User: The target is a GIY-YIG nuclease family protein from Paenibacillus: MEQERVIGVYEVTNTKNGRVFVGSSSNMNGAWSRARFELGFGVHPNKELQSDWKTYGADAFEFQVADQLKLKDKLRHDYKDVLDLTGEGEAARKMRDLRKDAIKLEEKWLELLREQGKNVYNK

The starting minibinder is: PSEKEIIRAEIGEILKGHMRFMKRAEKFARKYAPSKDDADLFLERLDDFHESFYDSMMAIYRFVEAAN

A model of the two together, with the target as the first chain:
Amino acid sequence: MEQERVIGVYEVTNTKNGRVFVGSSSNMNGAWSRARFELGFGVHPNKELQSDWKTYGADAFEFQVADQLKLKDKLRHDYKDVLDLTGEGEAARKMRDLRKDAIKLEEKWLELLREQGKNVYNK
Amino acid sequence: PSEKEIIRAEIGEILKGHMRFMKRAEKFARKYAPSKDDADLFLERLDDFHESFYDSMMAIYRFVEAAN
């Protein structure tokens, strides 16, 4: 039995200026490692976060899981291996809906931070 | 340039190429999929690919760094 997939929202906080990047991931277990790798090689899509990563250095940033989707059914880590777009589609539709829910959760989290007066990297 | 600098530069180019591929594949799905629902299903598969690609690249990079 594979580990359960964690889907949700994370924060990357610049501890030197308090600015926060909010992201979502359909596979949270590796989200920070992937973000650090991306930022370390200069290819992160958020230009201001990428610029501050260069300026303040990696040690200035902290990662936190902000929220997770509540899953009624467990998802296998190998969920993608059972995808059949022609015959079944139920698994693919479920993941699509969870991805949409994660994006909505990210948007809700962004609104919350902005209402609190937090400076965010997100546009 | 040192071996380490060469390796880092090559990884950087691979990651840039990957980002260009992802943007093109997303555009393809949105333009040519038979429906919005089909496009969204393809985009979900692309997201999985993106995460797996980074997991693989990180593993390769750790191995190469340890050898040098």
């Amino acid at each position: 039995m594979e580990q359960e997939r964690v889907i949700g929202v994370y924060e990357v906080t610049n501890t030197k200026n308090g600015r926060v990047f909010v992201g979502s991931s359909s596979n949270m277990n590796g989200a920070w490692s992937r973000a650090r790798f991306e930022l370390g090689f200069g290819v992160h899509p958020n230009k201001e976060l990428q610029s501050d990563w260069k300026t303040y250095g990696a040690d200035a940033f902290e990662f936190q899981v902000a929220d997770q989707l509540k899953l009624k059914d467990k998802l296998r880590h190998d969920y993608k291996d059972v995808l059949d777009l022609t015959g079944e589609g139920e698994a693919a539709r479920k993941m699509r809906d969870l991805r949409k829910d994660a994006i909505k959760l990210e948007e809700k989290w962004l609104e919350l931070l902005r209402e609190q007066g937090k400076n965010v990297y997100n546009k | 340039p040192s071996e380490k600098e060469i390796i880092r530069a090559e990884i950087g180019e691979i990651l840039k190429g990957h980002m260009r591929f992802m943007k093109r594949a997303e555009k393809f799905a949105r333009k040519y999929a038979p429906s919005k629902d089909d496009a969204d299903l393809f985009l979900e598969r692309l997201d999985d690919f993106h995460e797996s690609f980074y997991d693989s690249m990180m593993a390769i990079y750790r191995f190469v760094e340890a050898a040098n």

What does the site look like?

Expert: On one side, binder L15, M57, M58 and Y61 gather around a hydrophobic patch that includes target F37 and F41. On the other, acidic residues along the binder's second helix meet target R34, R5, R96 and K100. All structures and binding effects here are computed, and it would take experiments to confirm them. Each round is compared with the reference, the best design so far.

User: Binder Y61, in helix 2, rests against target F37 and F41. What does Y61->D do?

Expert: It is predicted to impair binding, and no reliable pose emerges. Aspartate probably makes a poor partner for two phenylalanines, being short and charged.

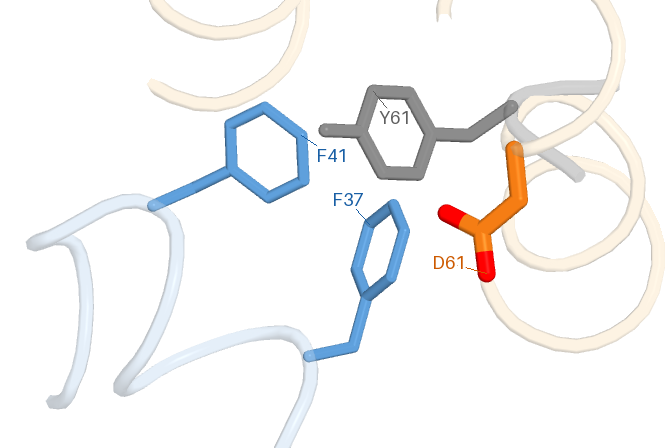
Y61->D beside target F37 and F41, with the old side chain gray, the new one orange and target residues blue. The close-ups each come from a single predicted structure, whose polar contacts are dashed; a bond that most other predictions lack is treated as absent in the text.

User: What about M58->W? The binder's methionine lies against target S33, R34 and F37.

Expert: This is expected to hurt badly. The binder can no longer be placed with confidence, perhaps because a rigid indole cannot fit where flexible methionine does.

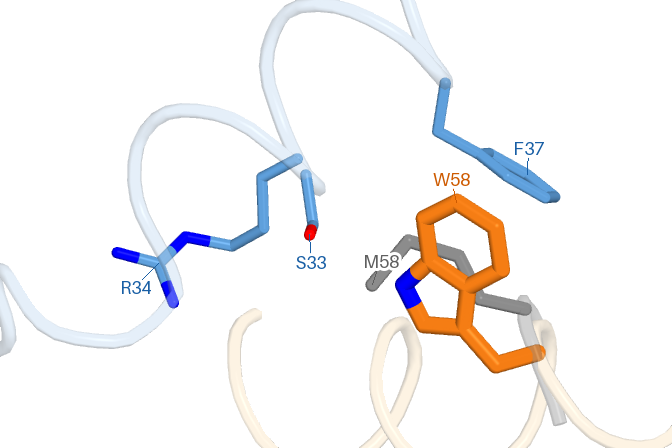
M58->W with target S33, R34 and F37.

User: Binder S52, in helix 2, has no lasting contact with the target. Does S52->A matter?

Expert: The change is predicted to impair binding and leaves the pose uncertain. The contacts do not explain why.

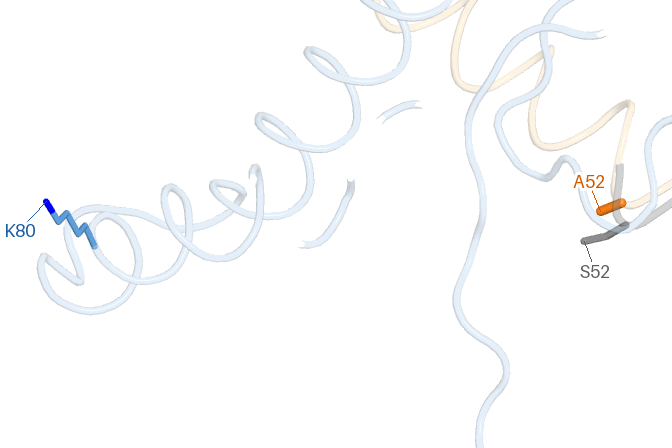
S52->A with target K80.

User: Back at the tyrosine touching target F37 and F41, how does Y61->I fare?

Expert: It is expected to hurt. Isoleucine reaches only F41, and farther away binder D40 loses target R96 and K100, while binder E44 loses target M95. Hydrophobicity alone seems insufficient here; the ring's reach may matter.

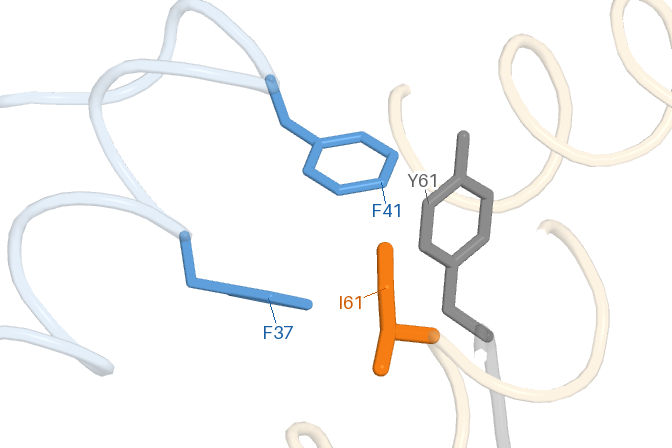
Y61->I alongside target F37 and F41.

User: Binder K16, in helix 1, just grazes target V43. What happens with K16->A?

Expert: Predicted binding is about the same, so the reference stands. Alanine also only brushes V43, suggesting that this side chain contributes little.

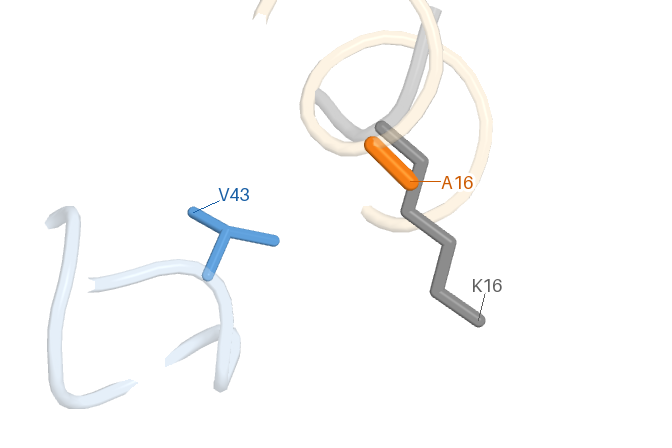
K16->A near target V43.

User: And M57->Y, where the binder's helix 2 methionine sits against target F37?

Expert: That is predicted to impair binding severely, with no dependable pose. Tyrosine's stiff ring and polar hydroxyl may be hard to accommodate in this hydrophobic cluster.

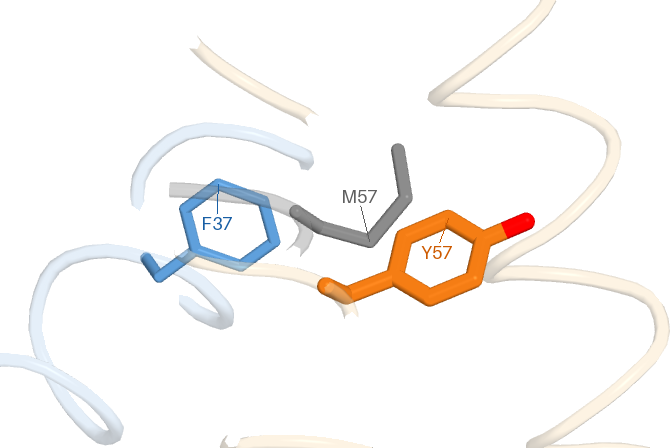
M57->Y with target F37.

User: Binder D55 forms a salt bridge from helix 2 to target R34. What does D55->Y give?

Expert: It is expected to hurt, and the binder's placement becomes unclear. Losing the negative charge that pairs with the arginine is a likely cause.

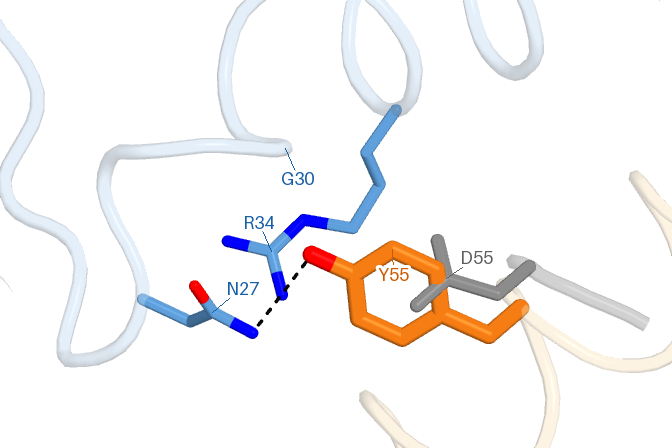
D55->Y with target N27, G30 and R34.

User: Binder D47, on the same helix, makes only glancing contact with target S26 and R99. What about D47->E?

Expert: Binding is predicted to be essentially unchanged, so D47 stays. The longer glutamate lies against R99 and forms a salt bridge, but an added contact evidently need not bring a net gain.

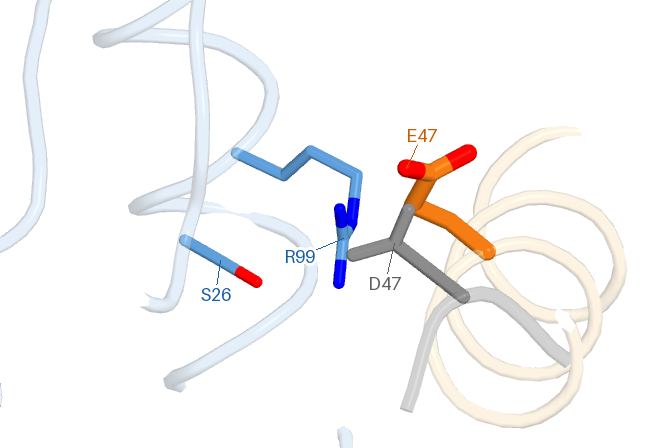
D47->E with target S26 and R99.

User: Binder E51 hydrogen-bonds to target S25, touches N27 and forms a salt bridge with R34. How does E51->W do?

Expert: Tryptophan is expected to hurt greatly, and the complex has no trustworthy pose. It removes the charge and probably crowds this polar part of the site.

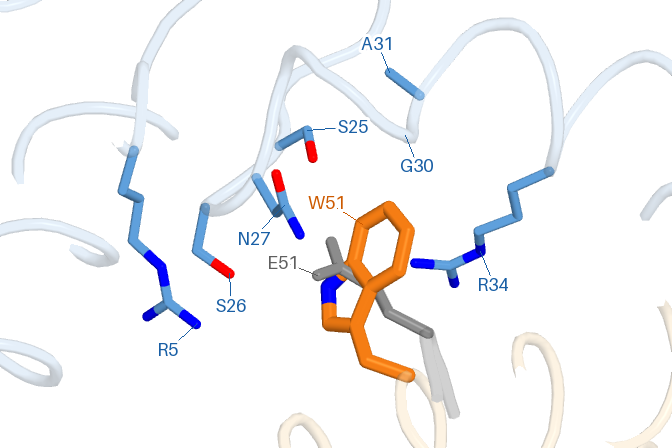
E51->W with target residues including S25, N27 and R34.

User: Binder E44, earlier in helix 2, leans on target M95. What does E44->A do?

Expert: It is predicted to improve binding, and this variant becomes the reference. Alanine sits against target R96 and R99. Binder L43 now touches R99 too, although binder R30 comes near that like charge. A small side chain may let the helices settle closer together.

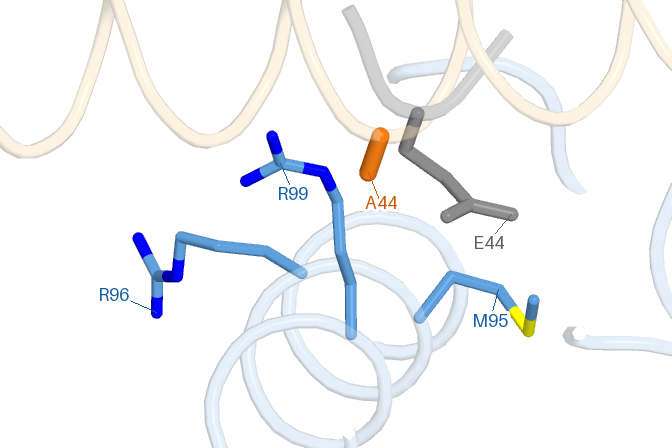
E44->A with target M95, R96 and R99.

User: In this reference, binder E51 hydrogen-bonds to target S25 and the S26 backbone, and pairs with R34. What about E51->D?

Expert: This is expected to help, and it is carried forward with A44. Aspartate gives up those hydrogen bonds but keeps the packing and salt bridge with R34. A compact acid seems to suit that arginine, with the hydrogen bonds mattering less.

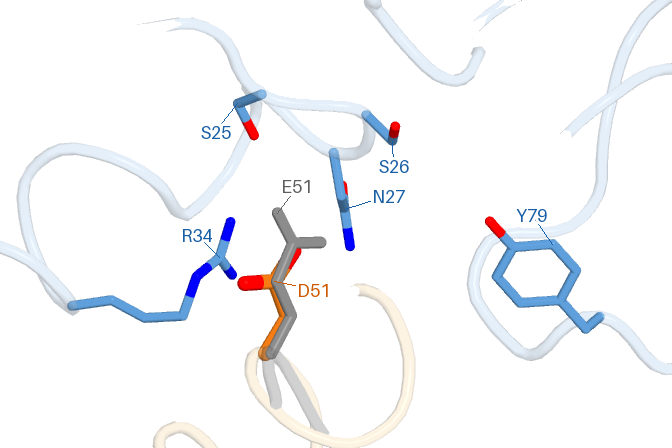
E51->D with target S25, S26, N27, R34 and Y79.

User: Binder Y54 touches target R34 and E38 and hydrogen-bonds to E38, while binder M58 meets target S33, R34 and F37. What if Y54->D and M58->D come together?

Expert: The pair is predicted to impair binding sharply, leaving no reliable pose. Lost packing and repulsion from target E38 are plausible causes, but this round cannot separate the two changes.

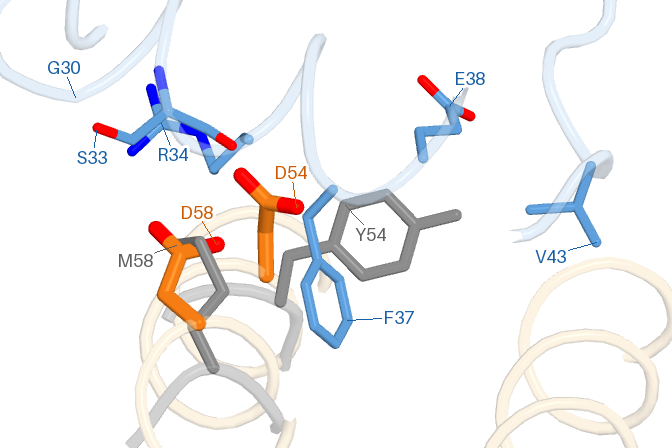
Y54->D and M58->D laid onto the earlier design's pose, with target residues including S33, R34, F37 and E38.

User: Binder D47 now lies against target R99 in a salt bridge. What does D47->Q do?

Expert: It is expected to hurt. Neutral glutamine loses the salt bridge and hardly reaches R99. Since glutamate is tolerated in the earlier round, charge probably matters more here than length.

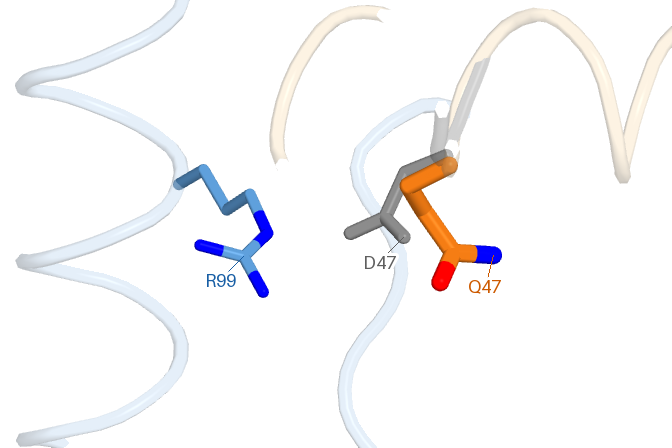
D47->Q beside target R99.

User: What about M58->D alone, replacing the methionine against target S33, R34 and F37?

Expert: By itself, it is predicted to impair binding severely. Aspartate holds no consistent contact with the target. Taken with the tryptophan result, this suggests a need for a nonpolar side chain of moderate size.

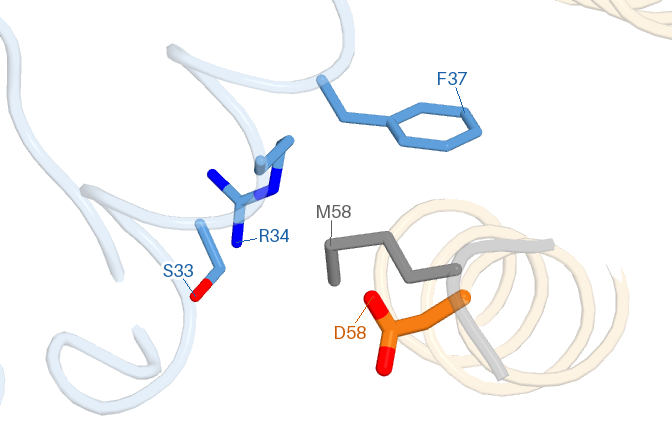
M58->D with target S33, R34 and F37.

User: Binder D40 touches target R96 and pairs with K100, and binder A44 now rests on R96. How do D40->Y and A44->V fare together?

Expert: They are expected to hurt greatly. Tyrosine touches target R96, K100 and I103 without the salt bridge, and valine meets target Y79, M95 and R99. Contacts shift elsewhere too: binder D37 pairs with K100, while binder R8 loses its hydrogen bond to the target G40 backbone. The lost charge or the added bulk could be responsible, but neither change is isolated.

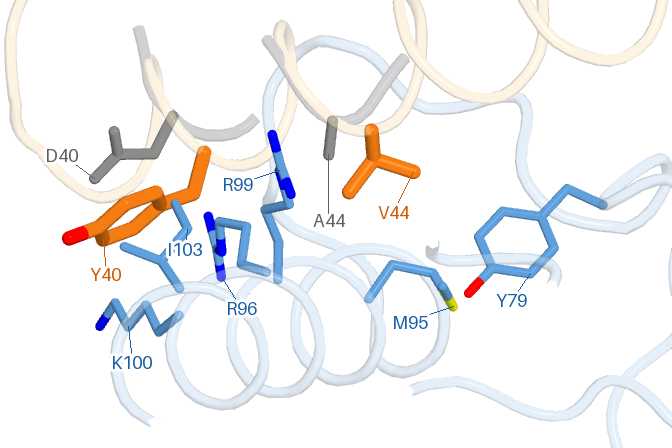
D40->Y and A44->V with target Y79, M95, R96, R99, K100 and I103.

User: And A44->N alone, at that alanine resting on target R96?

Expert: Asparagine is predicted to impair binding. It still touches R96, so the contacts explain little. Like glutamate, it is larger and more polar than alanine, and it also favors helices less, any of which may count.

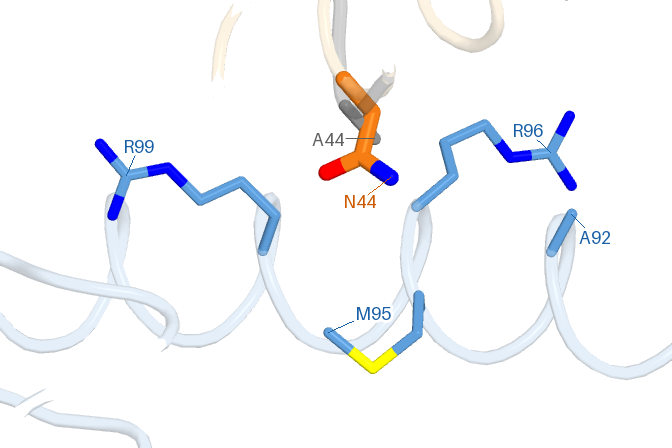
A44->N with target A92, M95, R96 and R99.

User: Binder D48 now touches target Y79, and binder Y54 lies against target R34 and E38, hydrogen-bonding to the latter. What do D48->E and Y54->L do?

Expert: Together they are predicted to improve binding greatly, and both enter the reference. Glutamate forms a salt bridge with target R5. Leucine keeps the packing on R34 and E38, while binder H50 now hydrogen-bonds to E38. The longer acid, the more compact leucine or both may account for the gain.

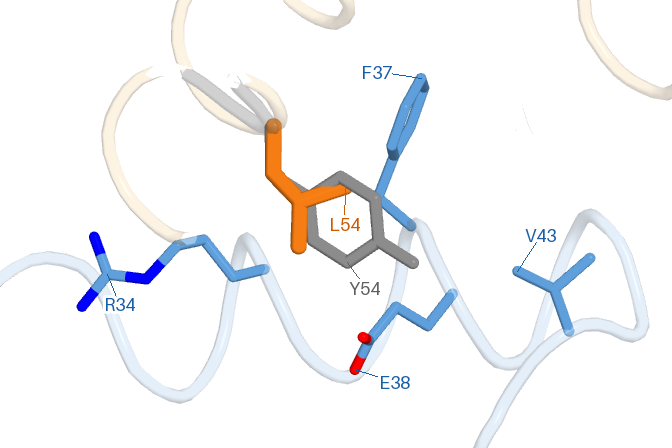
Y54->L with target R34, F37, E38 and V43.

User: Binder L41, early in helix 2, nestles against target A92, R93 and R96. What about L41->Y?

Expert: It is expected to make little difference, so leucine stays. Tyrosine touches target D84, G87, A92 and R96 and hydrogen-bonds to the D84 backbone. Neighboring binder residues gain contacts with target M95 and R96, but binder D47 loses its packing against target R99. The gains and losses may cancel.

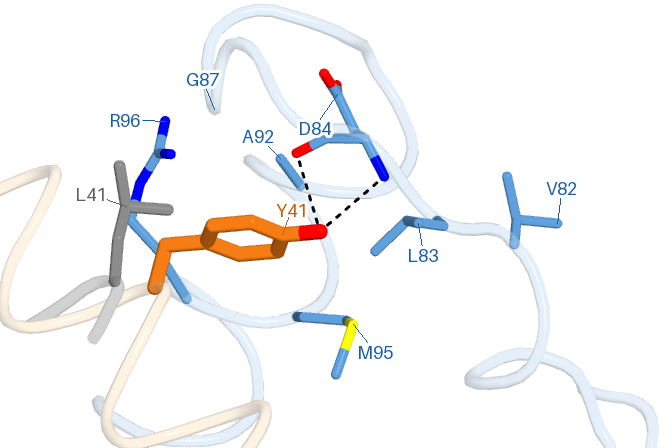
L41->Y with target residues including D84, G87, A92 and R96.

User: Which design comes out best overall?

Expert: The one carrying E44->A, D48->E, E51->D and Y54->L, which is predicted to bind far better than the start: PSEKEIIRAEIGEILKGHMRFMKRAEKFARKYAPSKDDADLFLARLDEFHDSFLDSMMAIYRFVEAAN

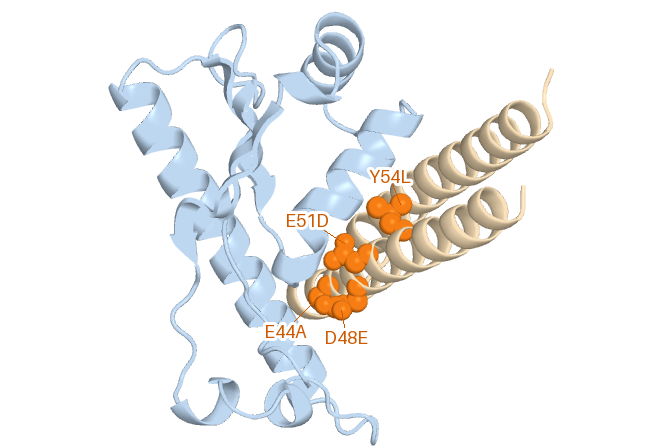
The whole final complex, with the target pale blue, the binder pale orange and side chains that differ from the start as orange spheres.

User: So what does this target want from a binder?

Expert: The predictions favor nonpolar cover over target F37, F41, V43 and P45, supplied by binder I11, L15 and M19 in helix 1 and M57, M58 and Y61 in helix 2. Among the residues tried, they prefer flexible methionine at binder positions 57 and 58 and the aromatic tyrosine at 61.

They also favor acids facing the target's basic residues: binder D51 and D55 at target R34, and an acid at binder position 47 for target R99. Binder D40 pairs with target K100, binder E48 pairs with target R5, and binder L54 lies against target R34 and E38, though these positions are only varied in combination. Beside target R96, small alanine is preferred at binder position 44, while position 41 accepts leucine or tyrosine.

The predictions argue against putting charge into the hydrophobic patch, placing bulky aromatics at binder positions 51, 55, 57 or 58, and neutralizing the acids that face target R34 and R99. Extra contacts alone are no guarantee of better predicted binding.